# A helical minibinder against a DUF1844 protein

The starting design was an 85-residue, three-helix minibinder that sat with its first helix across the target, a DUF1844 domain-containing protein from a Planctomycetota bacterium. All structures and binding effects here are model predictions, and experiments might show otherwise.

Target sequence: MSEEKKQEEPSEELQAQPTSEAAESKAAESKEGGNPHTPNMAPPPVDFKLFIEGFVGQALVALGKIPHPISGKTSVELPWARYFIDILGMLEDKTAGNLDKETASLLESRLTMLRMTYVDMQK

Starting binder: DDDEDDMKELLESWLKILDYQFYQSVKEKKENGASKEELKRLVDKIERNHYNIIDHFAEEYIGDGDDLYDMLEEFIRLAREKVNQ

On helix 1, binder Asp6, Leu10, Trp14 and Ile17 faced the target's helices, while binder Tyr20 and Tyr23 met a proline-rich loop around target Met41, which helix 3 also reached. Helix 2 followed another target loop, from Lys65 to Ile70. Each mutant carried substitutions in the binder and was compared with its parent, the best design up to that point.

## The loop around target Met41

The first mutant had valine in place of Tyr23, which lay against target Asn40 and Met41, and leucine in place of Lys27, which had no regular partner. It ranked far worse, and the binder could not be placed reliably. Valine may have been too short to cover the loop, though its effect was not isolated.

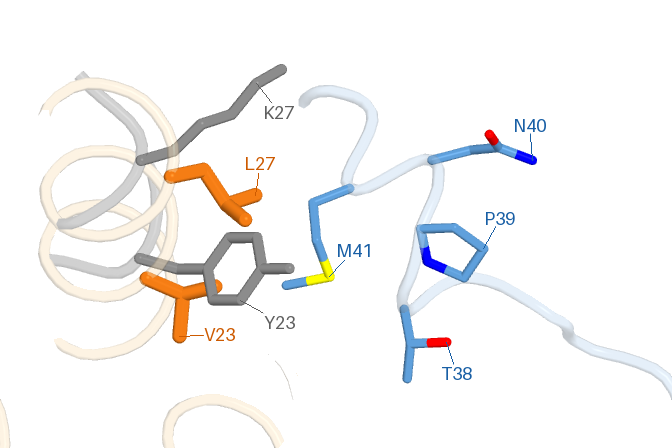
Valine and leucine (orange) in place of Tyr23 and Lys27 (gray), with target Thr38 through Met41 in blue. Here and below, any dashes link polar atoms that lie close in one sampled model; a bond that most other predictions lack is treated as absent in the text.

Next came alanine in place of Asp19, which grazed target Met41, and arginine in place of Lys45, which hydrogen-bonded to the backbone of target Ile70. The modelled interaction got much weaker. No dependable structure emerged to show which substitution was responsible.

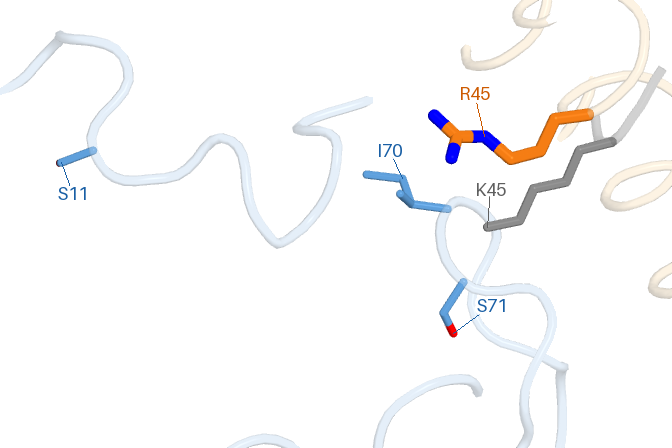
Arginine in place of Lys45, near target Ile70 and Ser71.

Leucine in place of the unpartnered Lys27 was then paired with threonine in place of Phe75, which rested on target Met41. This mutant came out behind in the prediction. Thr75 still reached that methionine and Leu27 found no partner, but binder Phe22 lost target Pro69 and Ile70, suggesting an indirect cost.

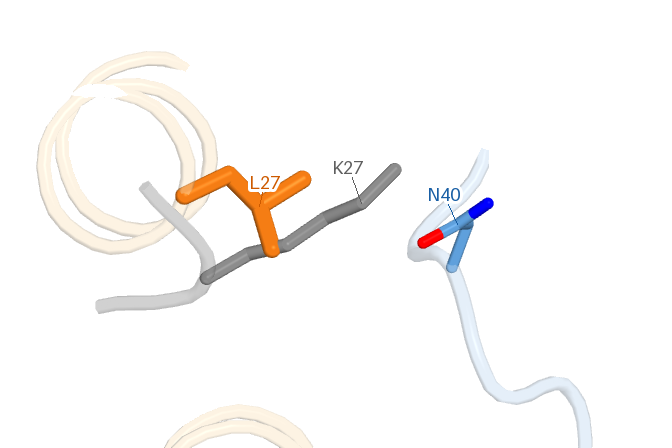
Leucine in place of Lys27, near target Asn40.

Another mutant carried phenylalanine in place of Tyr20, which covered target Met41 through Pro44, and arginine in place of Glu81, which made no lasting contact. It ranked better and became the parent. Phe20 kept the same partners, while Arg81 reached target Thr38. A ring without a hydroxyl may suit this nonpolar stretch, but either substitution could explain the gain.

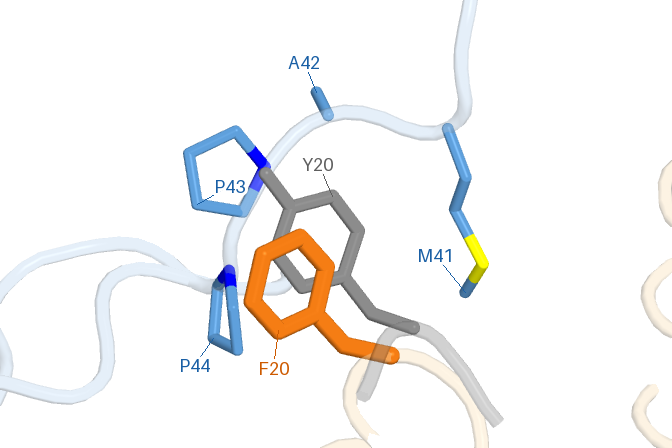
Phenylalanine in place of Tyr20, beside target Met41, Ala42, Pro43 and Pro44.

## Helix 1 and the target's helical face

Valine in place of Ile17, which contacted target Leu50, came with arginine in place of Asp19, at the fringe of target Met41. The pair was predicted to destabilize the complex greatly. Val17 hardly reached the leucine, although Arg19 and binder Leu78 now met the methionine. Lost nonpolar contact and the charge reversal were both plausible causes.

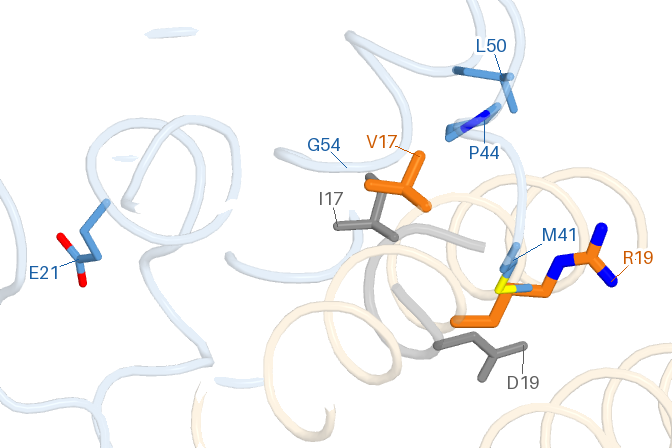
Valine and arginine in place of Ile17 and Asp19, with target Met41, Pro44 and Leu50.

The next mutant had glutamate in place of Leu10, which sat among target Glu53, Val56, Leu60 and Arg110, and tryptophan in place of Phe57, which touched target Ile66. It was far inferior by the score, and its binding arrangement was uncertain. Burying a carboxylate beside target Glu53 was probably costly, and the larger ring may have added crowding.

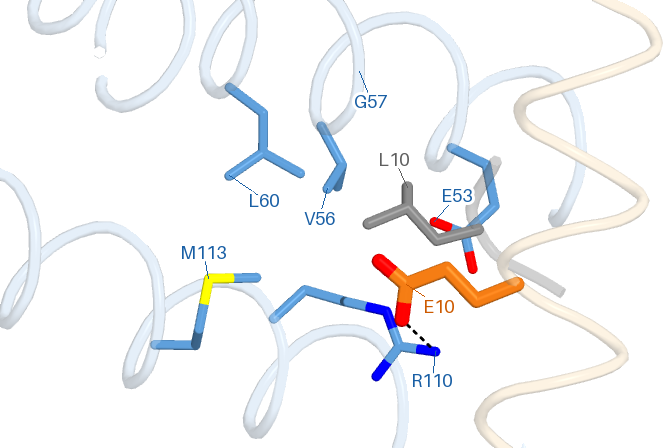
Glutamate in place of Leu10, among target Glu53, Val56, Leu60 and Arg110.

Tyrosine in place of Trp14 was tested alone. The tryptophan had spanned target Gly54, Gly57, Val61, Ile66 and Pro69. The modelled interaction got stronger, and this mutant became the parent. Tyr14 lay against target Gly57, Gln58 and Val61, while binder Lys16 gained target Leu50 and binder Tyr23 hydrogen-bonded to the backbone of target Pro39. Glycines leave a shallow surface on a helix, and the smaller ring may have let the binder settle better over it.

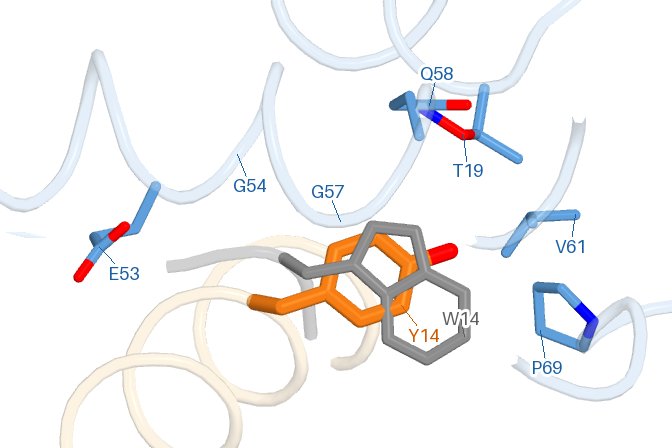
Tyrosine in place of Trp14, with target Gly54, Gly57, Gln58 and Val61.

Tryptophan in place of Phe22, which covered target Pro69 and Ile70, was combined with arginine in place of Lys27, then in a salt bridge with target Glu29. The ranking was essentially unchanged, so the parent stayed. The binder shifted, Trp22 kept only the proline, and the bridge disappeared. New contacts from binder Asn52 to target Pro67 and Gly72 may have compensated.

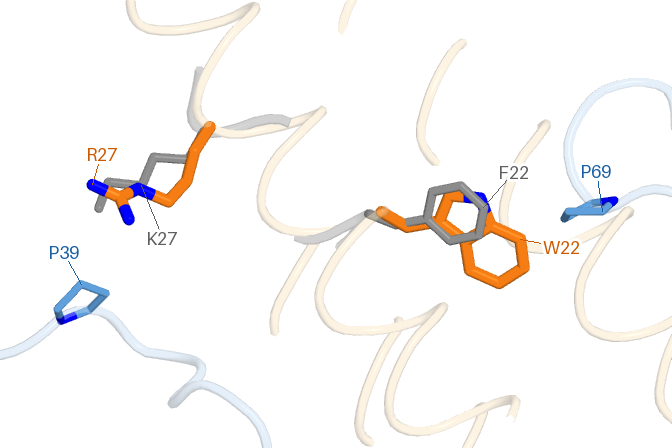
Tryptophan and arginine in place of Phe22 and Lys27, near target Pro39 and Pro69, with the parent overlaid on the new pose.

Alanine in place of Leu10 changed a side chain that contacted target Glu53, Val56 and Arg110. This mutant fell far behind in the prediction. Ala10 lost the valine and only brushed the other two, suggesting that leucine's nonpolar bulk was needed to fill this site.

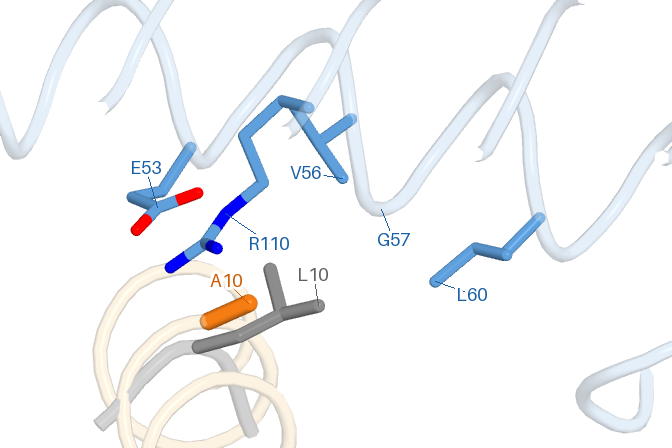
Alanine in place of Leu10, with target Glu53, Val56 and Arg110.

Arginine in place of Lys16, which touched target Pro44 and Leu50, accompanied glutamate in place of Gln21, which touched target Ala23. Together they were predicted to stabilize the complex, and both were kept. Arg16 lay on target Pro45, Glu21 had no regular partner, and a shift brought binder Asn52 to target Pro67 and Gly72. The benefit may have come from this reseating.

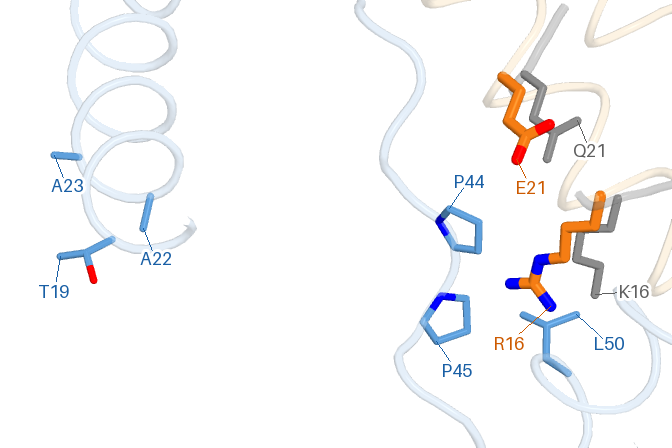
Arginine and glutamate in place of Lys16 and Gln21, with target Ala23, Pro44, Pro45 and Leu50.

## Helix 1 and the two target loops

Tyrosine in place of Asp19 altered a position that only skimmed target Met41. The mutant ranked far worse. Tyr19 made no closer contact, and the binder moved, losing the hydrogen bonds from its Lys45 and Asn49 to the backbones of target Ile70 and Pro69, respectively. New bonds from binder His50 and Tyr61 apparently did not make up for them.

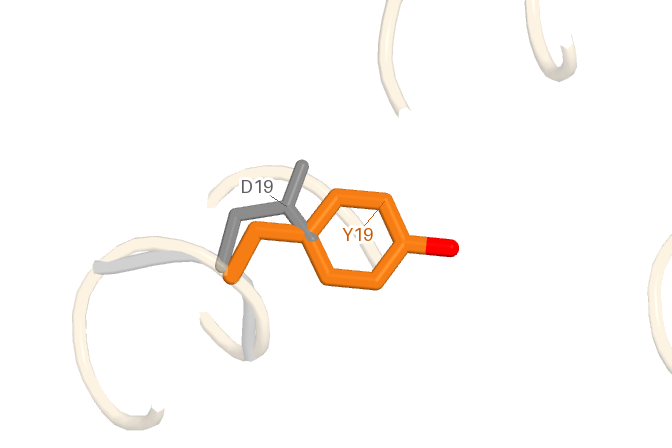
Tyrosine in place of Asp19, with the parent overlaid on the new pose and no target residue near enough to draw.

Then came arginine in place of Glu12, which had no consistent target contact, and phenylalanine in place of Tyr23, which rested on target Met41. Superior by the score, this mutant became the parent. Arg12 stayed free, Phe23 met target Asn40 and Met41, and a shift brought binder Lys82 and Gln85 onto target Pro39. Fuller coverage of this loop probably helped, though neither substitution was tested alone.

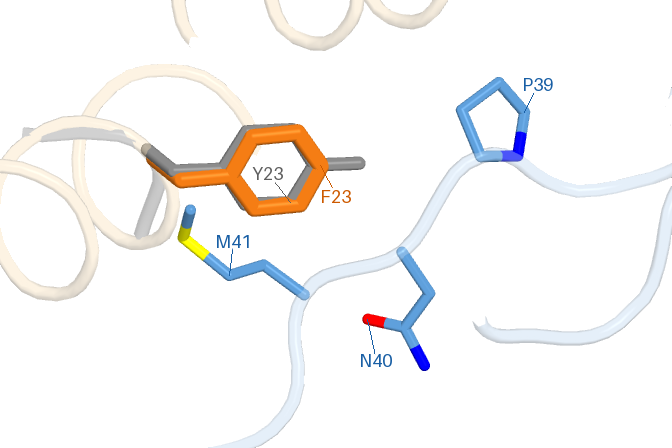
Phenylalanine in place of Tyr23, beside target Pro39, Asn40 and Met41.

Phenylalanine in place of Leu10, among target Glu53, Val56, Leu60 and Arg110, was paired with glutamate in place of Lys82, which hydrogen-bonded to the backbone of target Pro39. The modelled interaction got weaker. In a shifted pose, Phe10 gained target Gly57 and Ile66 but left the arginine, and Glu82 lost the hydrogen bond. The ring may have displaced the helix, or the lost bond may have mattered more.

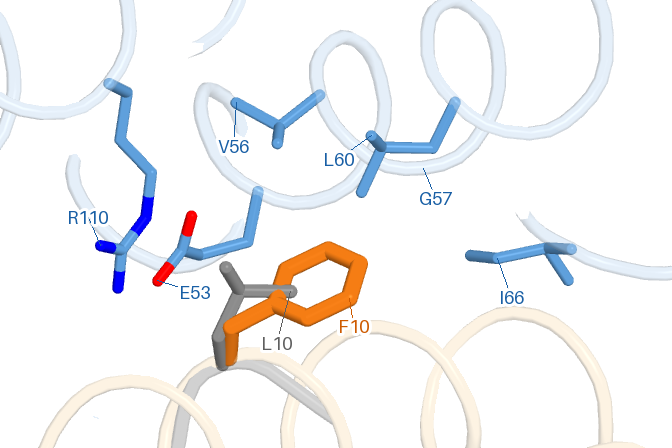
Phenylalanine in place of Leu10, among target Glu53, Val56, Leu60 and Ile66, with the parent overlaid on the new pose.

Another mutant had histidine in place of Phe22, which lay over target Pro69 and Ile70, and asparagine in place of Lys27, which grazed target Asn40. It ranked worse. His22 kept only faint contact, Asn27 had no partner, and binder Leu78 lost target Pro39 and Met41. A smaller, polar ring probably suited proline and isoleucine less well.

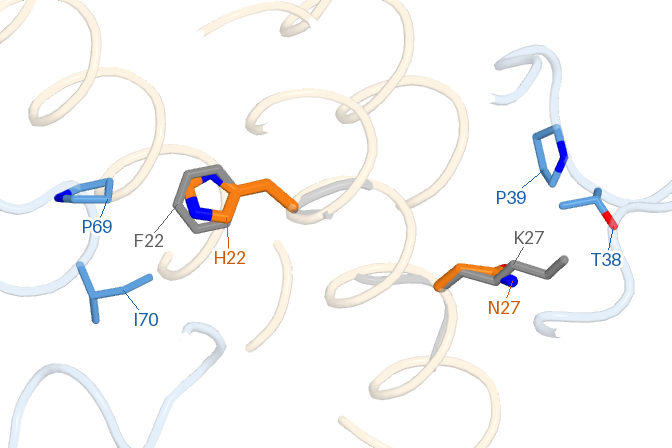
Histidine and asparagine in place of Phe22 and Lys27, near target Pro39, Pro69 and Ile70, with the parent overlaid on the new pose.

Alanine in place of Leu18, which touched target Pro69, came with methionine in place of Lys45, the hydrogen-bond donor to target Ile70. The prediction put this mutant far behind. The binder shifted, and both new residues scarcely reached those partners. Alanine offers little surface and methionine's side chain cannot donate that bond, so both may have loosened the hold on this loop.

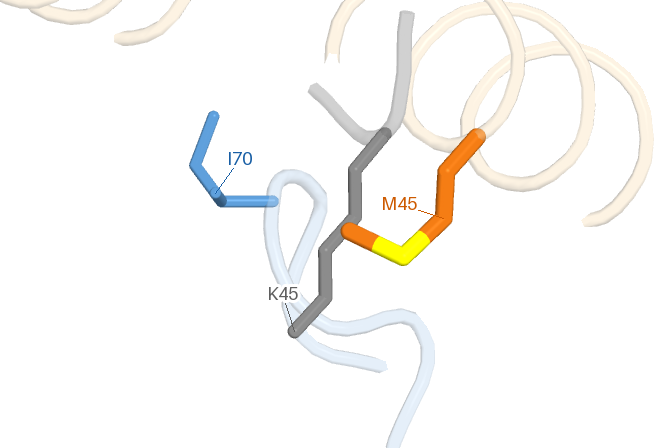
Methionine in place of Lys45, beside target Ile70.

Glutamate in place of Asp6, which formed a salt bridge and a backbone hydrogen bond with target Arg110, was joined by methionine in place of Leu78, which contacted target Pro39 and Met41. The pair was predicted to destabilize the complex. Glu6 preserved both interactions, but binder Met78, Arg81 and Lys82 no longer lay against target Pro39, making helix 3 the likelier source of the loss.

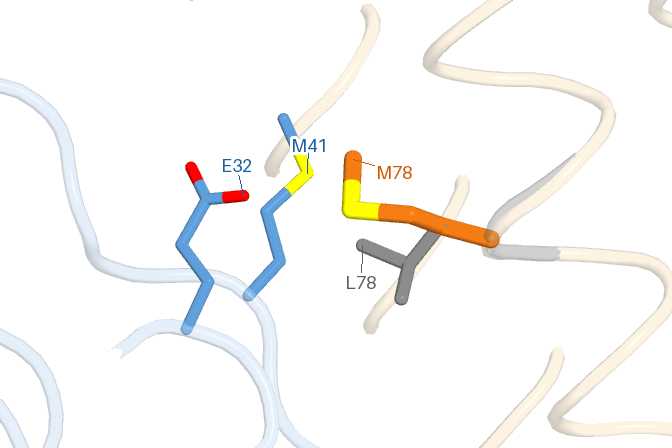
Methionine in place of Leu78, near target Glu32 and Met41, with the parent overlaid on the new pose.

Tyrosine in place of Asp19 was also tried in the current parent, where the aspartate now rested against target Met41. It was far inferior by the score. Tyr19 kept that contact, but binder Arg16 left target Pro45, and binder Lys45 and Asn49 again lost hydrogen bonds to target Ile70 and Pro69. The repetition suggested that tyrosine here disturbed the binder's seating on the other loop.

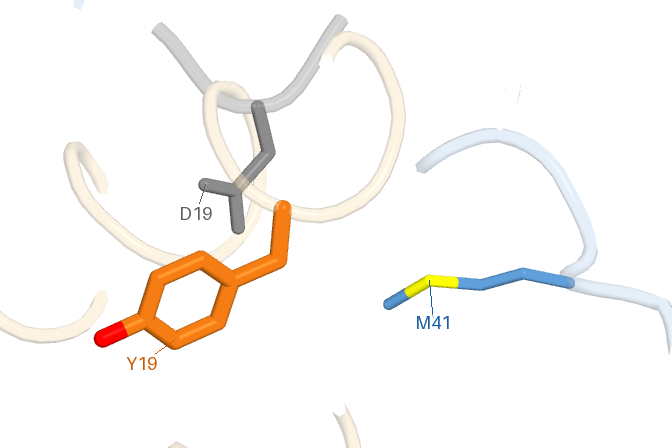
Tyrosine in place of Asp19, beside target Met41.

## Helix 2 beside target Pro67

Lysine in place of Asn52 and alanine in place of His56 changed two residues that both touched target Pro67. This mutant came out ahead in the prediction and was kept. Lys52 only brushed target Pro67 and Gly72, while Ala56 met target Ile66. Binder Tyr14 exchanged target Val61 for Ile66, and binder Phe57 gained target Leu60. The small alanine may have let nonpolar surfaces approach more closely, although its effect was not isolated.

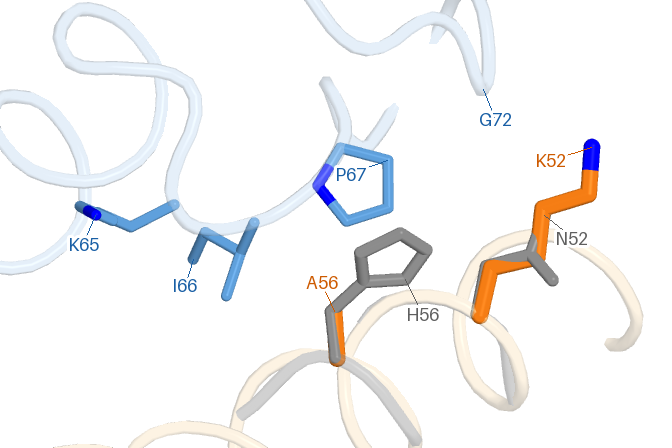
Lysine and alanine in place of Asn52 and His56, near target Ile66, Pro67 and Gly72, with the parent overlaid on the new pose.

## The whole interface

That mutant was the best overall and ranked far better than the starting design. It carried the new residues Arg12, Tyr14, Arg16, Phe20, Glu21, Phe23, Lys52, Ala56 and Arg81, and its interface was predicted with confidence.

Final binder: DDDEDDMKELLRSYLRILDFEFFQSVKEKKENGASKEELKRLVDKIERNHYKIIDAFAEEYIGDGDDLYDMLEEFIRLARRKVNQ

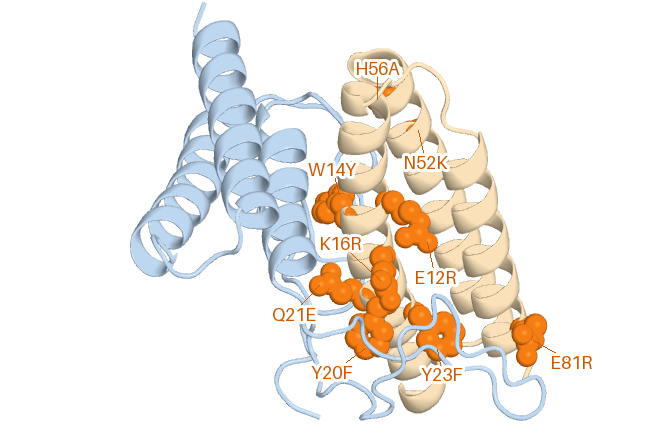
The final complex, with the target pale blue, the binder pale orange and side chains that differ from the start as orange spheres.

Against the target's helices, the predictions favored leucine at binder position 10 and tyrosine over tryptophan at 14, both supported by single substitutions. The best design also retained binder Ile17 against target Leu50 and binder Asp6 paired with target Arg110.

At the loops, most evidence came from paired substitutions and was less certain. Around target Pro39 through Pro45, the predictions favored binder phenylalanines at 20 and 23, supported by Arg16, Phe75, Leu78, Arg81 and Lys82. Along target Ile66 through Ile70, they favored nonpolar binder side chains at 18, 22 and 57, a small one at 56, and donors at 45 and 49 for hydrogen bonds to the target backbone.

The clearest things to avoid were alanine at binder position 10 and tyrosine at 19. Every mutant that replaced Leu10, Asp19 or Lys45 fell behind in the prediction, even though Asp19 had seemed only marginal to the starting interface.